Redesigning a Nanobody Against a Nucleotidyltransferase Domain

The target is a polymerase beta nucleotidyltransferase domain-containing protein from Pontiella desulfatans, possibly just one domain of it. Its binding site combines acidic side chains with hydrophobic patches, spread over strands, loops and helices. The binder is a nanobody of 116 residues. None of these designs has been made or assayed, so all structures and binding effects are predictions.

Target sequence: MAFGLTDKDIELIRSAIEQHREIDEVLVFGSRAMGNHKVGSDVDLAVKGNGVSLRTISSLSSRLNEEAPLPYQFDVIDYATIDTPALIEHIDVHGKALYQRKERAE

Starting nanobody: EVKLVESGGGLVQPGGSLRLSCAASGSDSNLLLMGWYRQTPGKQRDLVADILRSGTTFYGDSVKGRFTISRDNTKNTVYLQMNSLKPEDTAVYYCYGKNTFGTNYWGQGTQVTVSS

This is the structural model for those sequences.
């Protein structure tokens, strides 16, 4: 069980991400990446990819929060839009990959 | 759009405390990141503290251990408890927010003055 998520949860999350060919990588950040989350904490996801758009973020967020049978609230953000240095450093240092598109990761 | 309204600034003696509040209102006011930046004349805005909707906090080095950020997601409100205040904490404090689409919002600022 990674990030306080079951293997089934992770597979459902990955399946939702896979539907968006523009996404290259998704990192878990925040308390679940640091291993100190409280019960009921949101799942914070940073999305990377050259073609990632507002539509990408909207669609993935809706799929995870409204459609998939997952009991969590997801915070989905495009990494490229983050302009706050403390958050960038947190993601870069503590963020952990939940999804990497195989063609990019090899 | 989102509007951020700060309150709680004022004059305080060194060693004193203040509590700042900032309420977000408007459409899409459930912000991913909320926090506080401060600015003295002639300088850029510096991070004081940020907090994610999920509760993870970030602090500037000069305030770590003295300031505490918190948020009430049901009220879309962020708070900054400032203890052990020093003259160098004197600045205009701006409420800050970012939504999940990357849009930044800024309050109008509230003056905090630490002086004997």
């Amino acid at each position: 069980m990674a990030f306080g998520l079951t293997d089934k949860d992770i597979e459902l999350i990955r399946s939702a991400i896979e539907q968006h060919r523009e996404i290259d990588e998704v990192l878990v950040f925040g308390s679940r990446a640091m291993g100190n989350h409280k019960v009921g904490s949101d799942v914070d996801l940073a999305v990377k990819g050259n073609g990632v758009s507002l539509r990408t973020i909207s669609s993935l967020s809706s799929r995870l929060n409204e459609e998939a049978p997952l009991p969590y609230q997801f915070d989905v953000i495009d990494y490229a839009t983050i302009d706050t240095p403390a958050l960038i450093e947190h993601i870069d240092v503590h963020g952990k990959a939940l999804y990497q598109r195989k063609e990019r990761a090899e | 759009e989102v509007k951020l309204v700060e309150s709680g600034g004022g004059l305080v003696q060194p060693g004193g405390s203040l509590r700042l509040s900032c309420a977000a209102s408007g459409s899409d006011s459930n912000l991913l990141l909320m926090g506080w930046y401060r600015q003295t004349p002639g300088k850029q805005r510096d991070l004081v503290a940020d907090i994610l909707r999920s509760g993870t906090t970030f602090y500037g080095d000069s305030v770590k251990g003295r300031f505490t950020i918190s948020r009430d997601n049901t009220k879309n409100t962020v708070y900054l408890q400032m203890n052990s205040l020093k003259p160098e904490d004197t600045a205009v404090y701006y409420c800050y927010g970012k939504n999940t689409f990357g849009t930044n919002y800024w309050g109008q600022g509230t003056q905090v003055t630490v002086s004997s």

Numbering runs sequentially along each chain, without an antibody scheme. The target presents Asp44, Asp75 and Ile77 on strands; Phe29, Asp42, Asp83 and Thr84 in loops; and Leu54, Ile57, Ala86, Leu87 and His90 on helices. The nanobody meets them with its three binding loops, CDR1, CDR2 and CDR3. Each step applies one or more changes to the working design, the best so far, and is judged against it. Changes always belong to the nanobody, and the residues they contact belong to the target.

Step 1 makes F101R and N104K in CDR3. Phe101 rests against the target's Leu54, Ile57 and Ser58, and Asn104 hydrogen-bonds to Asp83. Owing to these changes, the complex is predicted to weaken greatly, and no reliable binding arrangement emerges. Long, positive side chains may fit poorly here despite the acidic partner, though the two effects cannot be separated. The starting design is kept.

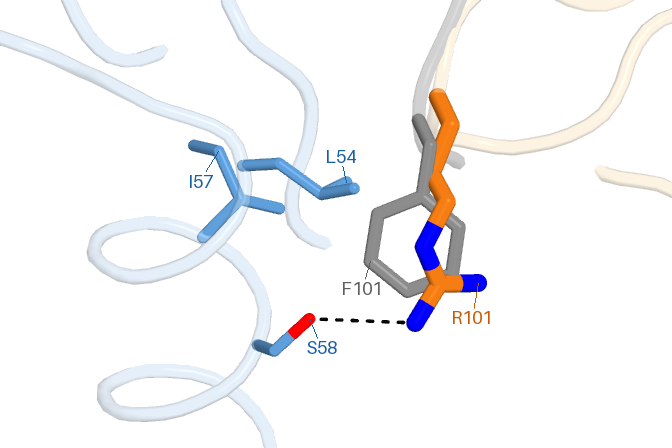
F101R is shown with the target's Leu54, Ile57 and Ser58; in the close-ups the old side chain is gray, the new one orange and target residues blue. Throughout, dashed lines are the polar contacts of just the one model drawn; the text counts only contacts that most of the models share.

Step 2 combines L33Y in CDR1, L52K and R53K in CDR2, and T100Y in CDR3. Leu33 grazes Thr84 and Leu87, Leu52 lies against Phe29, Arg53 forms salt bridges with Asp42 and Asp75, and Thr100 brushes the stretch around Ile77. As a variant of the working design, this is a much weaker predicted binder, with no dependable placement, and it is dropped. A charge beside Phe29 or crowding by the tyrosines could be responsible.

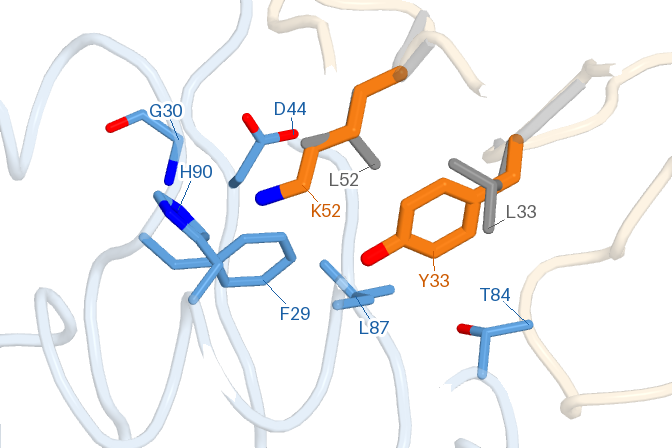
L52K and L33Y are overlaid on the earlier design's pose, near the target's Phe29, Thr84 and Leu87.

Step 3 makes F58N in CDR2, where Phe58 covers the helical residues Ala86, Leu87 and His90. For the F58N variant, the modelled interface binds far worse, and its geometry becomes uncertain. A small, polar amide probably cannot replace the broad nonpolar face of the ring. Phe58 stays.

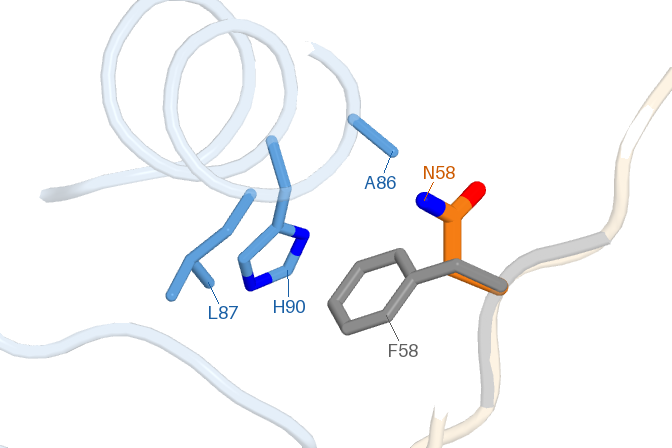
F58N is overlaid on the earlier design's pose, beside the target's Ala86, Leu87 and His90.

Step 4 brings together L33S and the CDR3 changes Y96R, F101L and G102R. Leu33 lightly touches Thr84 and Leu87, Tyr96 leans on Thr84, Phe101 meets Leu54, Ile57 and Ser58, and Gly102 skims Thr81. With these changes, the complex is expected to weaken sharply, and no trustworthy structure results. Loss of nonpolar cover around Thr84 is one possible cause among several. The set is discarded.

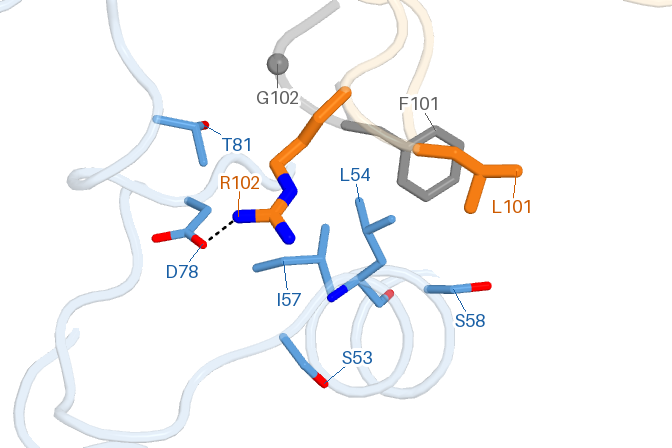
F101L and G102R appear with target residues including Leu54, Ile57 and Thr81.

Step 5 pairs R53N with T100Y. Arg53 bridges to Asp42 and Asp75, while Thr100 only just reaches Ile57, Val76, Ile77 and Asp78. This variant is predicted to be a far weaker binder and cannot be placed with confidence. Asparagine lacks the charge and reach of arginine, and tyrosine may be too bulky at position 100; either could explain the result. Neither change is kept.

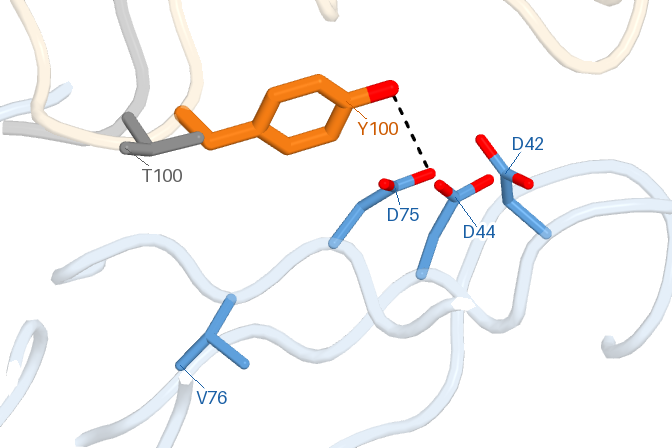
T100Y appears with the target's Asp42, Asp44, Asp75 and Val76.

Step 6 makes L32F in CDR1 and T56V in CDR2. Leu32 sits against Asp75 and Ile77, while Thr56 touches Gly30 and hydrogen-bonds to the backbone of Ser31. For this variant, the interface is predicted to bind far better. Phe32 keeps the old contacts and extends to Phe29 and Leu87. Val56 gives up the hydrogen bond but lies against Gly30, Ser31 and Met34, and the nanobody's Thr100 settles onto Ile77. The larger ring plausibly fills a hydrophobic space, although the gain belongs to the pair. Both changes enter the working design.

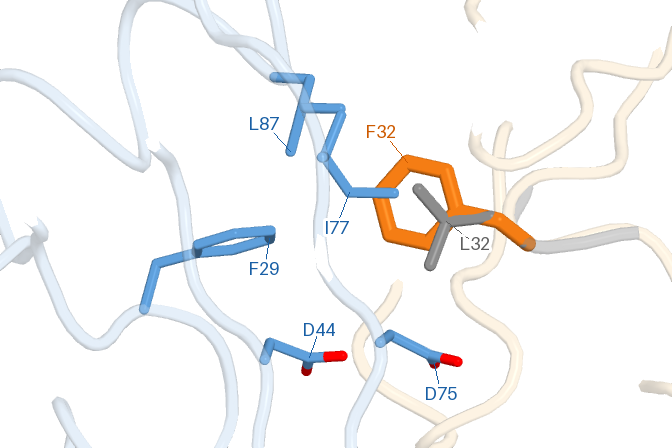
L32F is shown among the target's Phe29, Asp44, Asp75, Ile77 and Leu87.

Step 7 combines F32I, L52I, R53Q and S54F. Phe32 contacts Phe29, Asp75, Ile77 and Leu87; Leu52 now touches Leu87 as well as Phe29; Arg53 pairs with Asp75; and Ser54 hydrogen-bonds to Asp44. Owing to these changes, the computed complex weakens greatly and has no well-defined arrangement. Removing a ring, a charge and a hydroxyl together probably strips away both packing and polar pairing. The working design is unchanged.

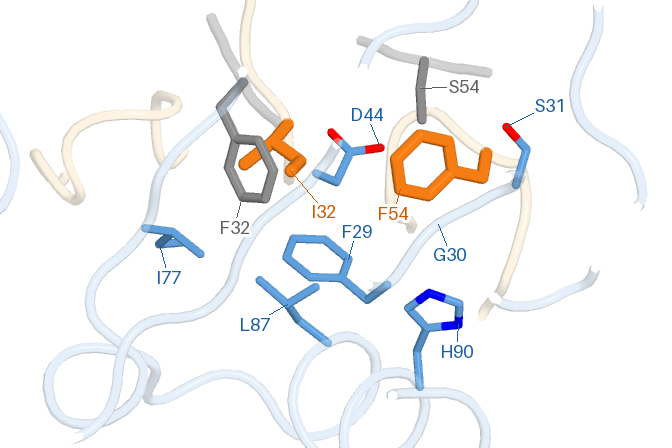
F32I and S54F appear with target residues including Phe29, Asp44, Ile77 and Leu87.

Step 8 makes F32Y alone, adding a hydroxyl to the ring that lies among Phe29, Asp75, Ile77 and Leu87. As a variant of the working design, F32Y is a stronger predicted binder of the target. Tyr32 retains Asp75, Ile77 and Leu87 but no longer rests on Phe29. A polar tip may suit the acidic edge of this patch, but no new hydrogen bond is evident, so the contacts leave the gain unexplained. Tyr32 is carried forward.

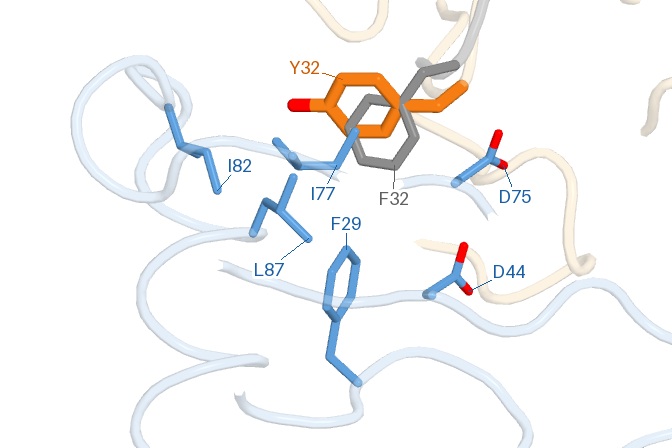
F32Y is shown with target residues including Phe29, Asp44, Asp75, Ile77 and Leu87.

Step 9 pairs Y32V with F58Y. Tyr32 lies on Asp75, Ile77 and Leu87, and Phe58 on Ala86, Leu87 and His90. For this variant, the interface is expected to bind much worse, and no convincing complex forms in the model. Valine may be too short to span its patch, which leaves the effect of the extra hydroxyl at position 58 unknown. Both are set aside.

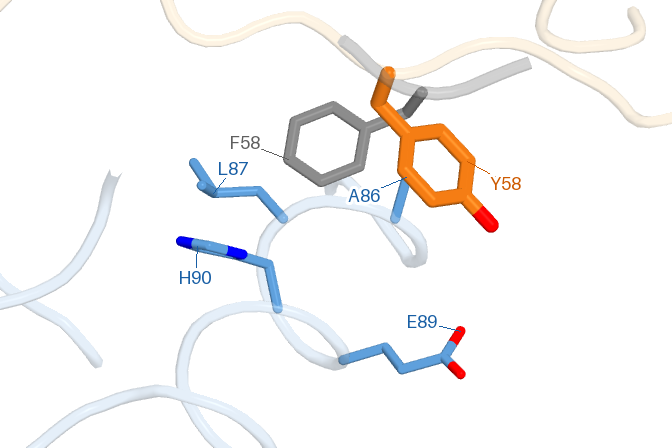
F58Y appears beside the target's Ala86, Leu87, Glu89 and His90.

Step 10 makes Y32L, L33M, R53E and S54G. Tyr32 has the same partners, Leu33 now rests on Thr84, Arg53 again bridges to both Asp42 and Asp75, and Ser54 bonds to Asp44. With these changes, the complex is predicted to weaken severely, leaving its arrangement in doubt. Leucine at position 32 was workable at the start, so suspicion falls more on a glutamate facing aspartates and on the lost serine hydroxyl. The set is rejected.

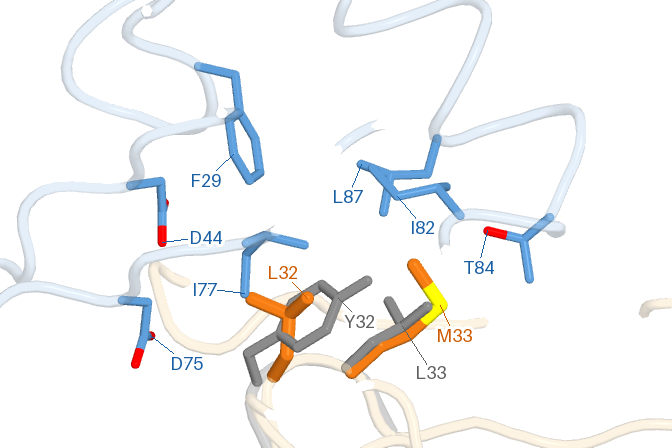
Y32L and L33M are overlaid on the earlier design's pose, near the target's Asp75, Ile77, Thr84 and Leu87.

Step 11 makes T100M and F101V. Thr100 sits against Ile77, and Phe101 against Leu54, Ile57 and Ser58. This variant is a much weaker binder in the calculation, with no reliable placement. Methionine may overfill the space beside Ile77, though the valine could also contribute. Neither is retained.

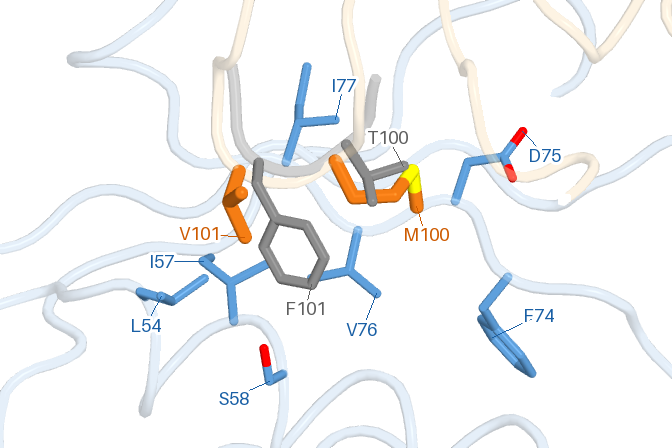
T100M and F101V appear with target residues including Leu54, Ile57, Ser58 and Ile77.

Step 12 makes L33Y by itself, replacing the leucine that rests on Thr84. For the L33Y variant, the modelled interface binds far worse and lacks a credible geometry. The rigid ring is probably too large for the space near Thr84 and Leu87, and this change might have been enough to account for step 2. Leu33 stays.

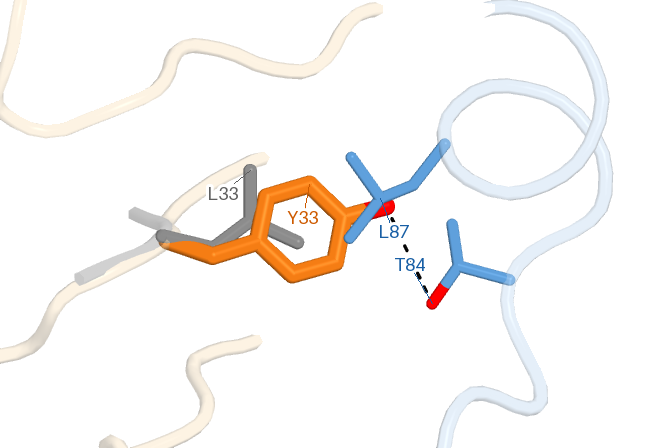
L33Y is shown beside the target's Thr84 and Leu87.

Step 13 makes F58I, altering the residue that covers Ala86, Leu87 and His90. Owing to F58I, the complex is predicted to weaken. Ile58 still reaches Ala86 and His90 but loses Leu87, as does the nanobody's Leu52. The milder penalty than with asparagine suggests that nonpolar character helps, while a broad ring covers the helix more fully. Phe58 is retained.

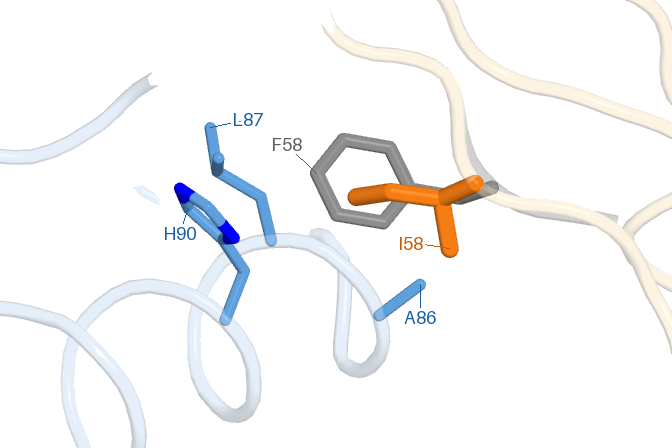
F58I is shown against the target's Ala86, Leu87 and His90.

Step 14 makes L52F, where Leu52 nestles against Phe29 and Leu87. As a variant of the working design, L52F is expected to be a far weaker binder, and its position on the target is unresolved. Both side chains are hydrophobic, so size or shape is the likely difficulty. Leu52 remains.

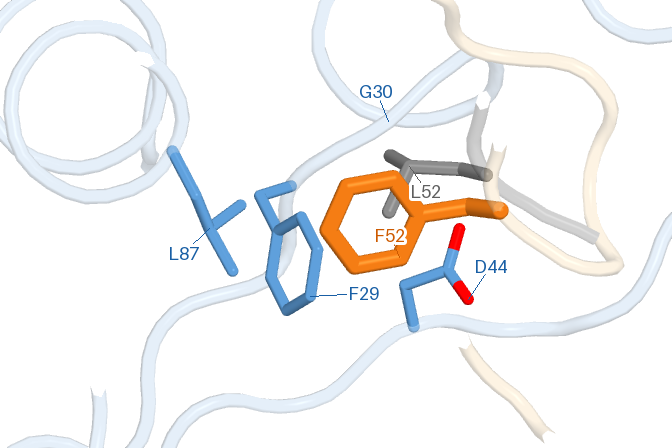
L52F appears among the target's Phe29, Gly30, Asp44 and Leu87.

Step 15 combines Y32I, L33M, V56T and Y96S. Tyr32 touches Asp75, Ile77 and Leu87, Val56 touches Gly30 and Ser31, and Leu33 and Tyr96 both meet Thr84. For this variant, the predicted interface binds worse. Met33 reaches Thr84 and Leu87, and Thr56 recovers the backbone bond to Ser31, but Ser96 makes no lasting contact. The nanobody's Ile32, Leu52 and Phe58 all miss Leu87, and its Lys98 loses a hydrogen bond to the backbone of Thr81. Shrinking both tyrosines probably loosens the fit. None of these changes is adopted.

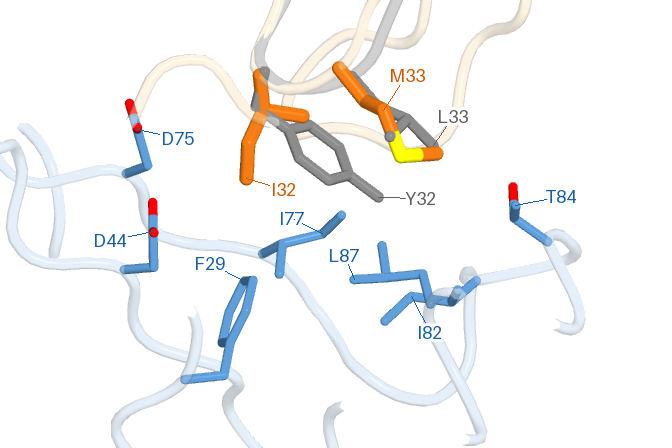
Y32I and L33M appear with target residues including Asp75, Ile77, Thr84 and Leu87.

Step 16 makes N30S in CDR1 along with V56T, F101D and N104S. Asn30 grazes Asp75, Val56 lies on Gly30 and Ser31, Phe101 rests on Leu54, Ile57 and Ser58, and Asn104 bonds to Asp83. Owing to these changes, the complex is predicted to strengthen. Thr56 regains the Ser31 backbone bond, Ser104 keeps the bond to Asp83, and the nanobody's Tyr96 now bonds to Asp83 too. Ser30 has no stable contact, Asp101 only brushes Leu54, and Leu52 slips off Leu87. The added hydrogen bonds may outweigh the lost packing, though no single change can be credited. The ring at position 101 is evidently dispensable in this setting. All four changes join the working design.

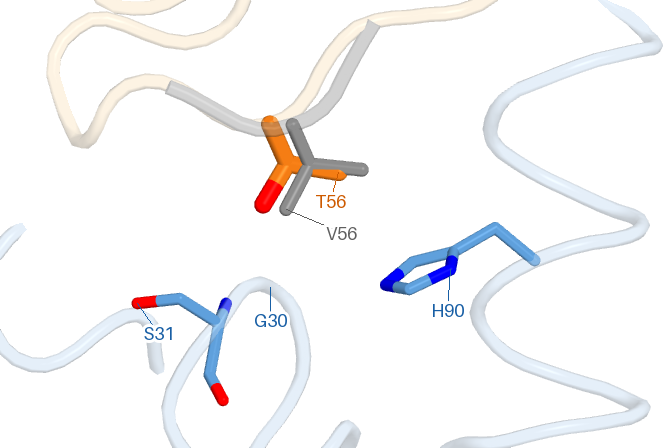
V56T is shown with the target's Gly30, Ser31 and His90.

Step 17 pairs L33R with Y96F. Leu33 rests on Thr84, and Tyr96 both touches Thr84 and hydrogen-bonds to Asp83. This variant is a much weaker predicted binder, with no secure placement. Phenylalanine cannot make the hydrogen bond, and arginine may crowd a spot that also disfavors tyrosine. Both changes are dropped.

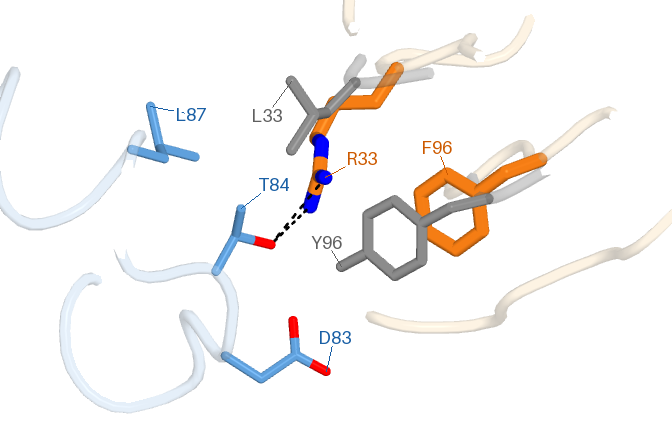
L33R and Y96F appear with the target's Asp83, Thr84 and Leu87.

The best design overall comes from step 16. It differs from the start by N30S, L32Y, F101D and N104S, with position 56 back at threonine. It is predicted to bind far better than the starting nanobody, through a confidently modelled interface.

Final nanobody: EVKLVESGGGLVQPGGSLRLSCAASGSDSSLYLMGWYRQTPGKQRDLVADILRSGTTFYGDSVKGRFTISRDNTKNTVYLQMNSLKPEDTAVYYCYGKNTDGTSYWGQGTQVTVSS

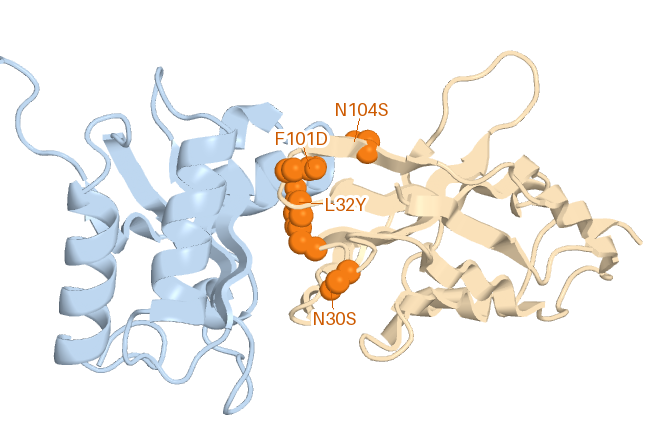
The whole final complex is shown with the target pale blue, the binder pale orange and side chains that differ from the start as orange spheres.

The predictions favor a nanobody that covers the target's hydrophobic patches with closely fitted side chains. Position 32 does best with an aromatic ring, preferably tyrosine, over Ile77 and Leu87, and position 58 with phenylalanine over Ala86, Leu87 and His90. Leucine suits position 33 against Thr84 and position 52 against Phe29. Single changes argue against enlarging Leu33 to tyrosine or Leu52 to phenylalanine, and against shrinking Phe58.

Around this core, the favored design offers positive charges and hydroxyls to the target's aspartates. Its Arg53 pairs with Asp75, Ser54 with Asp44, and Tyr96, Lys98 and Ser104 with Asp83. Thr56 and Lys98 also bond to the target backbone, and compact Thr100 rests on Ile77. The evidence here is less direct, since these positions change only in combination, and Lys98 never changes. Even so, the predictions discourage replacing Arg53, Ser54 or Tyr96 or adding bulk at position 100, while position 101 need not be hydrophobic.